Mutating an antibody against a DUF3253 protein

The target is a DUF3253 domain-containing protein from Pseudomonadota: MIDSDPIDRISAAIMDYLAIRPQAADSLEGIHHWWINWAGQEAPLEMTQLALESLAAKGQLQVRLLAGREIWSRAPAKQG

The starting antibody Fv, numbered sequentially along each chain, is: VH: QVQLKQSGPGLVQPSQSLSITCTVSGFSLSYNKVHWVRQSPGKGLEWLGVIGLAGVKFYNTPFTSRLSINKDNSKSQVFFKMNSLQSNDTAIYYCARNEMLEYGILDYWGQGTLVTVSA VL: DILLTQSPVILSVSPGERVSFSCRASQSIGENLHWYQQRTNGSPRLLIKYASTLADGIPSRFSGSGSGTDFTLSINSVESEDIADYYCQQAYEYPLTFGAGTKLELK

Modelled complex:
Amino acid sequence: MIDSDPIDRISAAIMDYLAIRPQAADSLEGIHHWWINWAGQEAPLEMTQLALESLAAKGQLQVRLLAGREIWSRAPAKQG
Amino acid sequence: QVQLKQSGPGLVQPSQSLSITCTVSGFSLSYNKVHWVRQSPGKGLEWLGVIGLAGVKFYNTPFTSRLSINKDNSKSQVFFKMNSLQSNDTAIYYCARNEMLEYGILDYWGQGTLVTVSA
Amino acid sequence: DILLTQSPVILSVSPGERVSFSCRASQSIGENLHWYQQRTNGSPRLLIKYASTLADGIPSRFSGSGSGTDFTLSINSVESEDIADYYCQQAYEYPLTFGAGTKLELK
Repeated sequence: MIDSDPIDRISAAIMDYLAIRPQAADSLEGIHHWWINWAGQEAPLEMTQLALESLAAKGQLQVRLLAGREIWSRAPAKQG
Repeated sequence: QVQLKQSGPGLVQPSQSLSITCTVSGFSLSYNKVHWVRQSPGKGLEWLGVIGLAGVKFYNTPFTSRLSINKDNSKSQVFFKMNSLQSNDTAIYYCARNEMLEYGILDYWGQGTLVTVSA
Repeated sequence: DILLTQSPVILSVSPGERVSFSCRASQSIGENLHWYQQRTNGSPRLLIKYASTLADGIPSRFSGSGSGTDFTLSINSVESEDIADYYCQQAYEYPLTFGAGTKLELK
């Protein structure tokens, strides 16, 4: 049995959502509540924020400040 | 109690790199962002950039080629480096705390580091 | 970038007077406007967040109002410790920007 890091599990859930809905974008709160199925085991918002930043550091997500909120979306494809 | 303590030189060599360390206490860099802002008589308060919980960075556009913000969460330290300083970079440089859900609100500031760059 | 225009540049008052500081944004920013106080030789101190919410530990004589493009910071009875520079700052979008400040001084 492998007990993954909670950040890695949340990160996977976010990327699974984006695999189905590649144009989706939302705030931390929206992603936390609507993109992730917690199955009764909801983590603190801070864990979702750490996951979002980890994915952005890997180049998988991007973030912008829009209308007073940070909005996360899939990073654009790298152009050659 | 929340504190941001800045170390680094009060006076700096002209035309060189600036390095400032912001050491935080009373809060965790794993749950808080840190911004850098400078203040000069000519331009007032000018936002330079931010580093997030996991190290995601956003720099103000004029500084992207010469600014580097890094951190070590375990040491409670944020590192500011700016290269190729010119005389118009003379300013007081501040680090400031930003709580996760208070987007862009700078609730606690360091004491400031005066940087003087001669012509 | 969003420009914040503060007026007046200097306010000269006597203790006990009511004063108001103006900040005008170059576009609508909702309530994403924050106010800071900076005393001589001090660092900025957060006073008001989201246009009208007092930050922790800020005396009730301070208040803020406005939304969209026009914002006001008020002190209902100035005390000598309120002598400082006052700045507005927007967090509607990056880059974060500040007004040029209003200096409050004692007559």

All structures and binding outcomes here are a model's predictions, and none has been measured.

1. The first trial pairs VH L53V with VH G55H. Leu53 rests against the target's Gln49 and Leu50, its backbone hydrogen-bonded to Glu53, which Gly55 only grazes. Predicted affinity is lower than the starting design's. The model cannot place the variant reliably, so no contacts explain the loss.

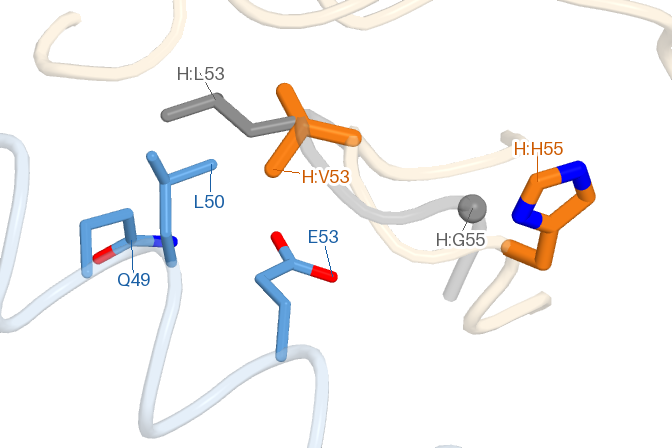
VH L53V and G55H near target Gln49, Leu50 and Glu53, with old side chains gray, new ones orange and target residues blue. Each close-up shows one of several predicted models, with close polar atoms joined by dashes; only those that persist from model to model count as bonds in the text.

2. Next come VH Y103R and VL N32F. Tyr103 hydrogen-bonds to target Glu29 and lies across Gly68, Arg69 and Glu70, while Asn32 brushes Ala67 and Gly68. This variant is far less likely to bind, by the model, and its position is uncertain. Arginine may sit poorly beside the target's Arg69.

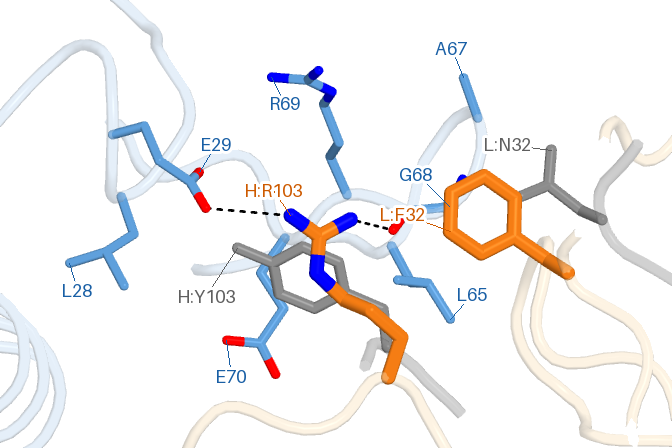
VH Y103R and VL N32F near target Glu29 and Ala67 to Glu70.

3. VH Y31I and M100T change two residues touching target Glu46. Met100 also reaches Leu28, Leu45 and Gln49. The result is inferior by the score. No dependable structure emerges, though small, polar threonine may cover this partly greasy patch poorly.

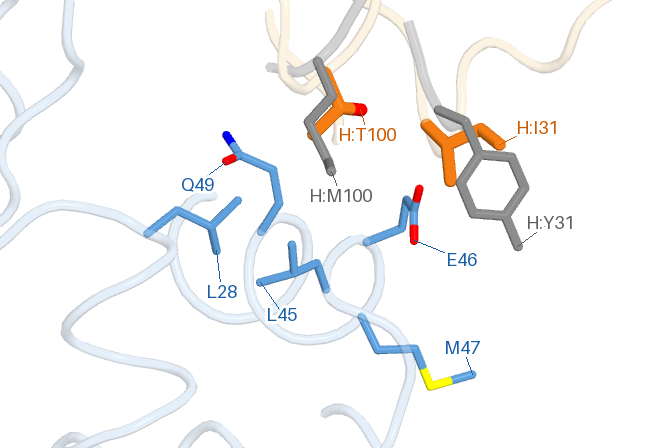
VH M100T and Y31I near target Leu28, Leu45, Glu46 and Gln49.

4. VH M100R replaces the same methionine, alongside VL E93R, where the glutamate skims target Leu65. Predicted affinity falls. Arg100 forms a salt bridge with target Glu46 and a hydrogen bond to Gln49, but leaves Leu28 and Leu45, and VH Arg100's neighbors shift too. VL Arg93 remains peripheral. The new polar bonds may not repay the lost hydrophobic packing.

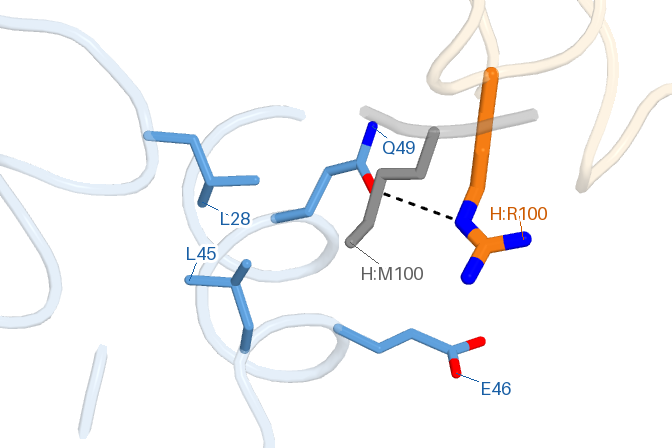
VH M100R with target Leu28, Leu45, Glu46 and Gln49.

5. This trial combines VH A54G and L101W. Ala54 touches target Glu53 and hydrogen-bonds to it through the backbone, and Leu101 meets Leu45. Predicted affinity is about the same. Trp101 adds target Leu28, but VH Met100 loses both Leu28 and Leu45, and Gly54 makes only faint contact. Packing seems to be redistributed without gain, and the starting design stays.

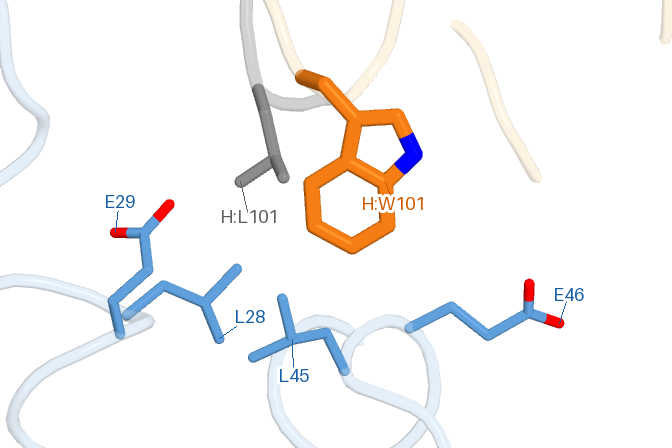
VH L101W beside target Leu28 and Leu45.

6. VH S30K, at a serine just touching target Leu50, joins VH Y103R, at the tyrosine covering Gly68 to Glu70. The pair is far inferior by the score and has no convincing placement. Two large losses with different partners make Arg103 the likely culprit, although it is never tested alone.

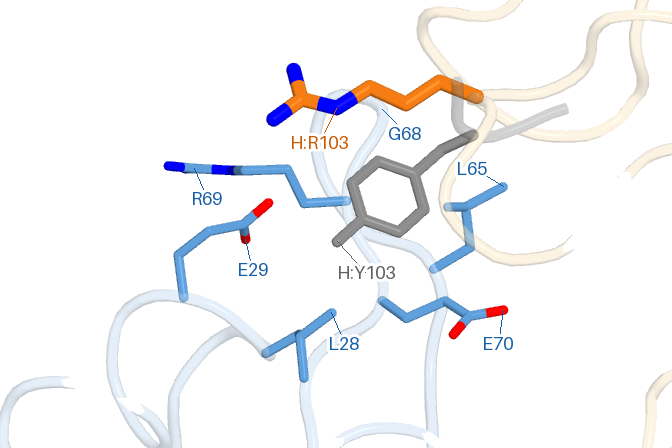
VH Y103R near target Glu29, Gly68, Arg69 and Glu70.

7. VH G55N alters the glycine skirting target Glu53, and VH M100Y the methionine on Leu28, Leu45, Glu46 and Gln49. By the model, binding is about as likely as before, so neither is kept. Tyr100 retains all those partners except Leu45, while Asn55 stays marginal. Position 100 apparently accepts another large, mostly nonpolar side chain.

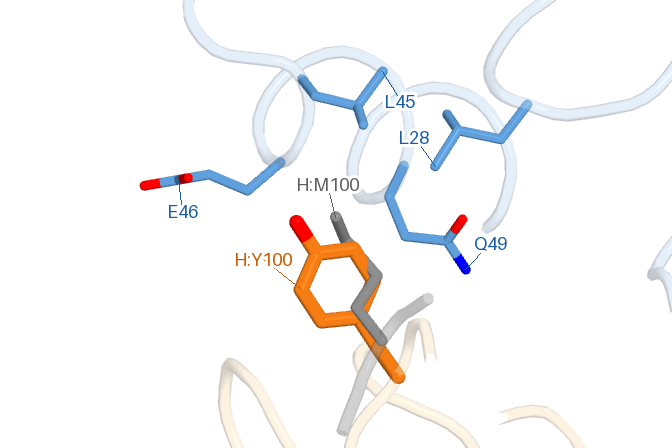
VH M100Y among target Leu28, Leu45, Glu46 and Gln49.

8. Both Y92L and E93D are in VL. Tyr92 leans on target Ala67 and makes backbone-to-backbone hydrogen bonds with the Ala67–Gly68 loop, and Glu93 brushes Leu65. Predicted affinity is much lower, and the complex is poorly defined. Tyrosine's shape may help hold the two backbones together.

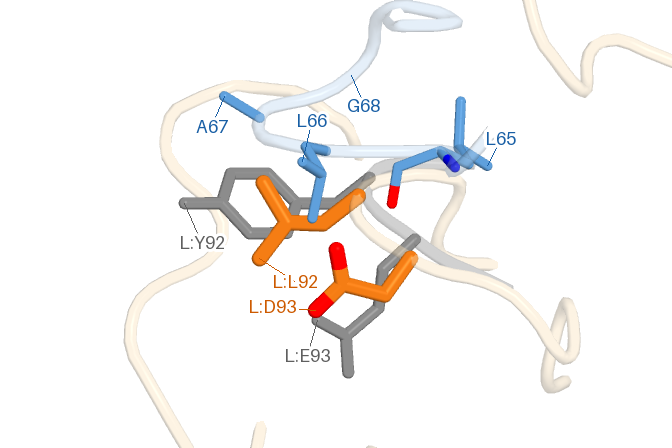
VL Y92L and E93D beside target Leu65 to Gly68.

9. VH K33Y replaces a lysine salt-bridged to target Glu70, and VH A54D the alanine against Glu53. The model finds binding far less likely and offers no reliable structure. Charge is a plausible cause at both sites: one mutation removes an attraction, and the other puts acid beside acid.

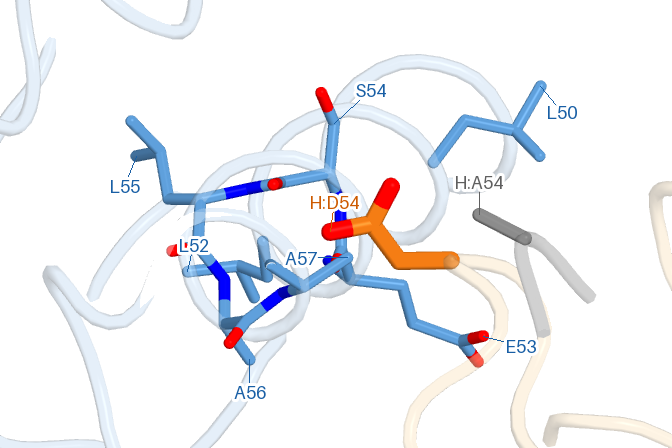
VH A54D, laid onto the earlier design's pose, near target Glu53 and Ala57.

10. VH Y103I swaps the tyrosine touching target Glu29 and Gly68 to Glu70, while VL A91S changes an alanine grazing Leu65 and Gly68. Predicted affinity is much higher, and this becomes the best design so far. Ile103 gives up the Glu29 hydrogen bond but keeps the packing, and Ser91 still hardly touches. Elsewhere, VH Tyr31 moves from target Glu46 to Leu50, VH Leu53 from Gln49 to Glu53, and VH Val56 gains Ala57. A compact, uncharged residue at 103 may let the antibody settle more comfortably.

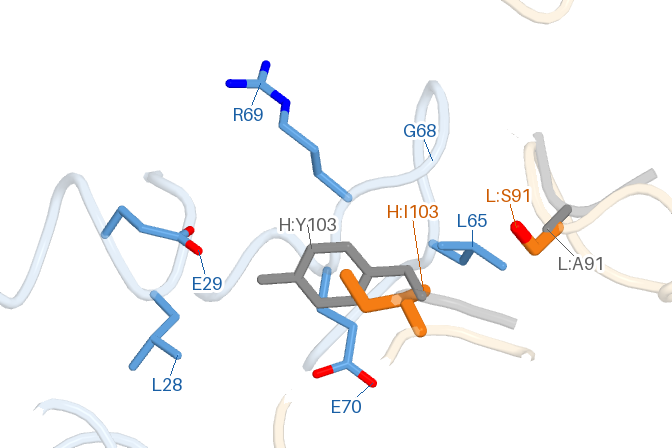
VH Y103I and VL A91S with target Glu29, Leu65 and Gly68 to Glu70.

11. On this new background, VH Y31L and L53K replace the residues resting on target Leu50 and Glu53, respectively. The variant is far inferior by the score. Lysine might have paired with Glu53, but without a trustworthy structure the loss remains unexplained.

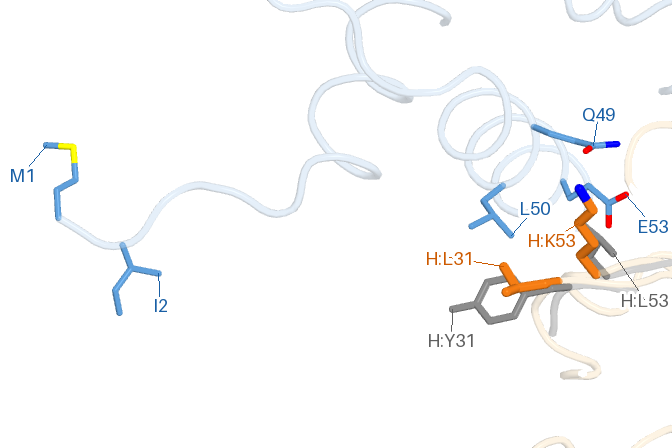
VH L53K and Y31L near target Gln49, Leu50 and Glu53.

12. VH I103E changes the isoleucine on target Gly68 to Glu70, and VL N32Y the asparagine skimming Ala67 and Gly68. Predicted affinity drops sharply. Tyr32 packs against that loop and hydrogen-bonds to Ala67's backbone, but Glu103 lands close to target Glu70 and loses Gly68 and Arg69. Repulsion probably outweighs the added contacts.

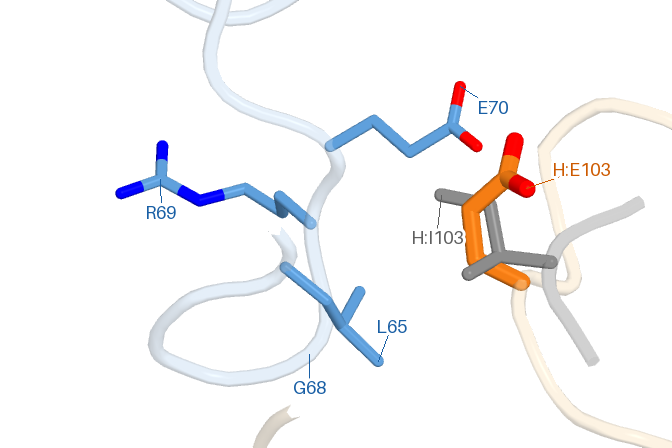
VH I103E with target Gly68, Arg69 and Glu70.

13. VH L53V and A54G shorten two side chains that lie against target Glu53. By the model, the result is less likely to bind. Val53 holds its contact, but Gly54 scarcely reaches the target, and VH Val56 loses Ala57. Trimming both probably loosens the fit along this helix.

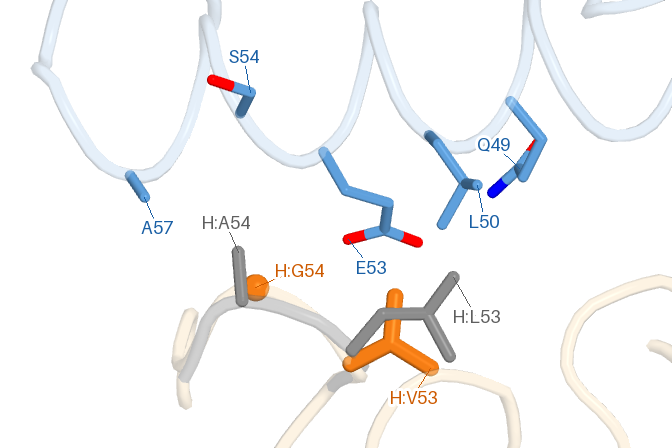
VH L53V and A54G along target Glu53 and Ala57.

14. VH S30T, at the serine grazing target Leu50, comes with VH L53Y, at the leucine on Glu53. Predicted affinity is lower. Thr30 stays at the fringe, while Tyr53 spreads over target Gln49, Leu50 and Glu53. The broader contact brings no benefit, for reasons the structure leaves unclear.

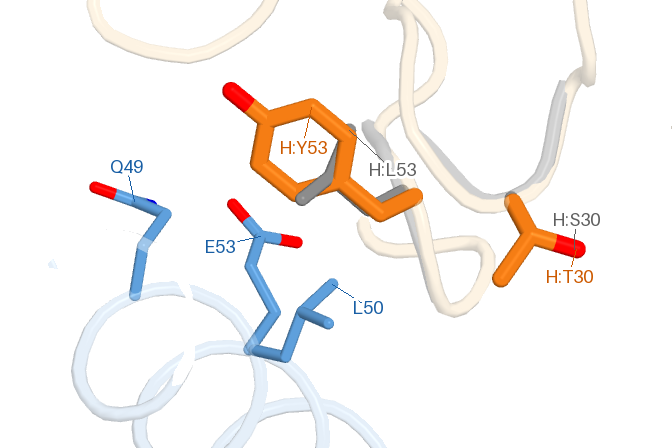
VH L53Y and S30T with target Gln49, Leu50 and Glu53.

15. VH M100I replaces a methionine that now lies on target Glu46, Gln49 and Leu50, and VL S91A restores the alanine near Leu65 and Gly68. The variant is about level by the score and is not adopted. Ile100 keeps the same partners, and VH Lys33 gains a salt bridge to target Glu53. Since Ser91 appears dispensable, Y103I probably drove trial 10's gain, though M100I clouds the comparison.

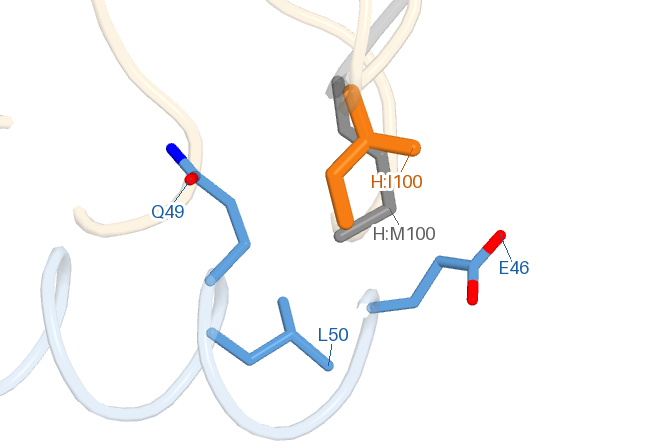
VH M100I with target Glu46, Gln49 and Leu50.

16. VH L101Y changes a leucine now on target Glu46 and Gln49, and VL Y92W the tyrosine at the Ala67–Gly68 loop. Binding is much less likely, by the model. Trp92 preserves the backbone bonds. Tyr101 reaches target Leu28 and Leu45 and hydrogen-bonds to Glu46's backbone, but VH Met100 loses Leu50 and VH Ile103 loses Arg69. The larger rings may displace their neighbors, though the contacts hardly account for so large a drop.

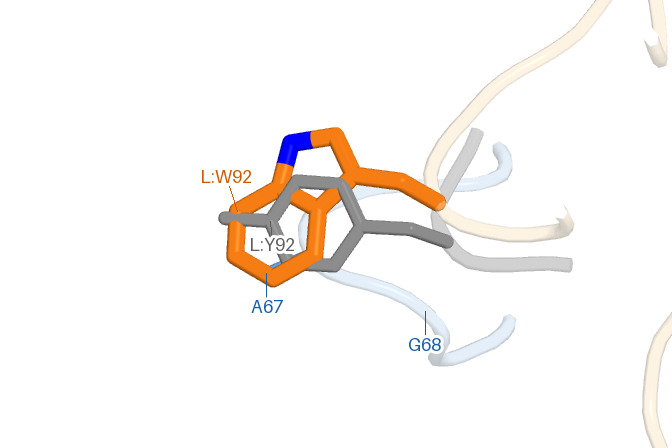
VL Y92W beside target Ala67 and Gly68.

17. VH G52R replaces a glycine just reaching target Glu53, and VH N98Q an asparagine with no steady target contact. The result is far superior by the score and becomes the best design so far. Arg52 forms salt bridges with target Glu53 and Glu70 and packs against Val63, while Gln98 still makes no lasting contact. Spanning two acids is the likeliest source of the gain, although an indirect effect of Gln98 cannot be excluded.

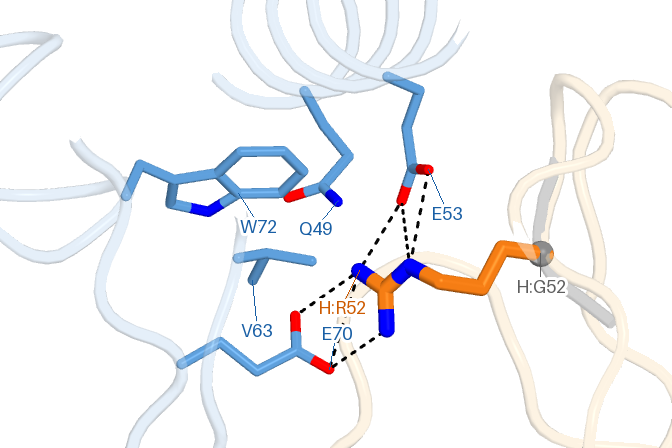
VH G52R with target Glu53, Val63 and Glu70.

18. With both mutations retained, VH S30K and L53Y replace the serine near target Leu50 and the leucine on Glu53. Predicted affinity is far lower. Lys30 remains marginal and Tyr53 adds target Gln49, but VH Arg52 loses Val63. The ring may disturb the neighboring arginine, though tyrosine also accompanied a loss before Arg52 was present.

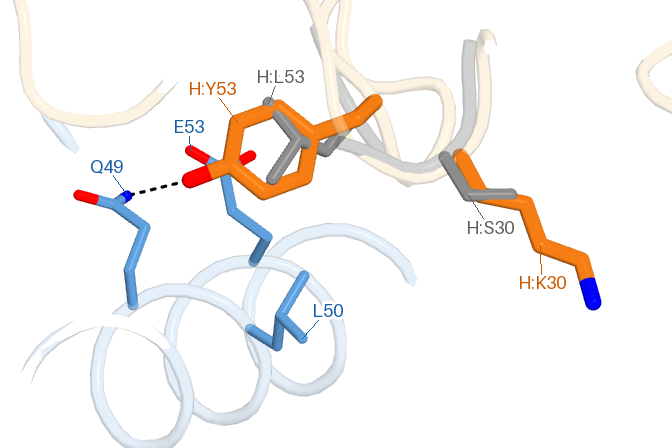
VH L53Y and S30K near target Gln49, Leu50 and Glu53.

The best design overall comes from trial 17. It carries VH G52R, N98Q and Y103I with VL A91S, has a confidently modelled interface, and far exceeds the start in predicted affinity.

Its sequence is: VH: QVQLKQSGPGLVQPSQSLSITCTVSGFSLSYNKVHWVRQSPGKGLEWLGVIRLAGVKFYNTPFTSRLSINKDNSKSQVFFKMNSLQSNDTAIYYCARQEMLEIGILDYWGQGTLVTVSA VL: DILLTQSPVILSVSPGERVSFSCRASQSIGENLHWYQQRTNGSPRLLIKYASTLADGIPSRFSGSGSGTDFTLSINSVESEDIADYYCQQSYEYPLTFGAGTKLELK

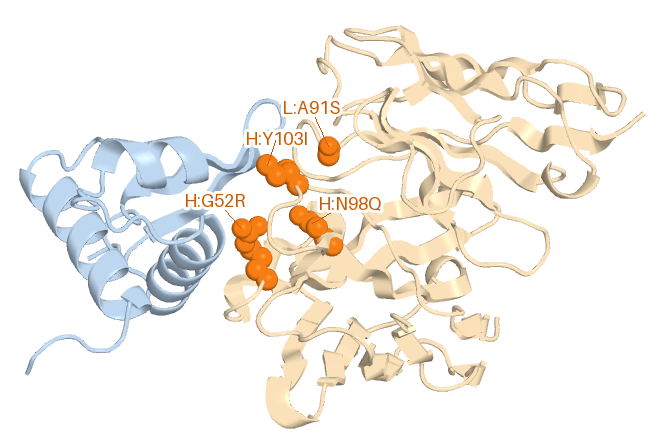
The final complex, with the target pale blue, the antibody pale orange and the side chains that differ from the start as orange spheres.

The predictions favor precisely placed positive charge: VH Arg52 between target Glu53 and Glu70, with VH Lys33 also pairing with Glu70. Around these they favor uncharged packing. VH Tyr31, Leu53, Ala54, Val56, Leu101 and methionine or isoleucine at 100 cover the target helix from Glu46 to Ala57, and VH Phe58 meets Val63. Compact VH Ile103 suits target Arg69 and Glu70, VL Tyr92 holds the Ala67–Gly68 loop, and VL Tyr94 rests on Leu65.

Although every mutation came paired with another, the predictions argue against either charge at VH 103, acid at VH 54, and replacing VH Leu53 or VL Tyr92. They also discourage adding positive charge indiscriminately or bulk simply to touch more of the target.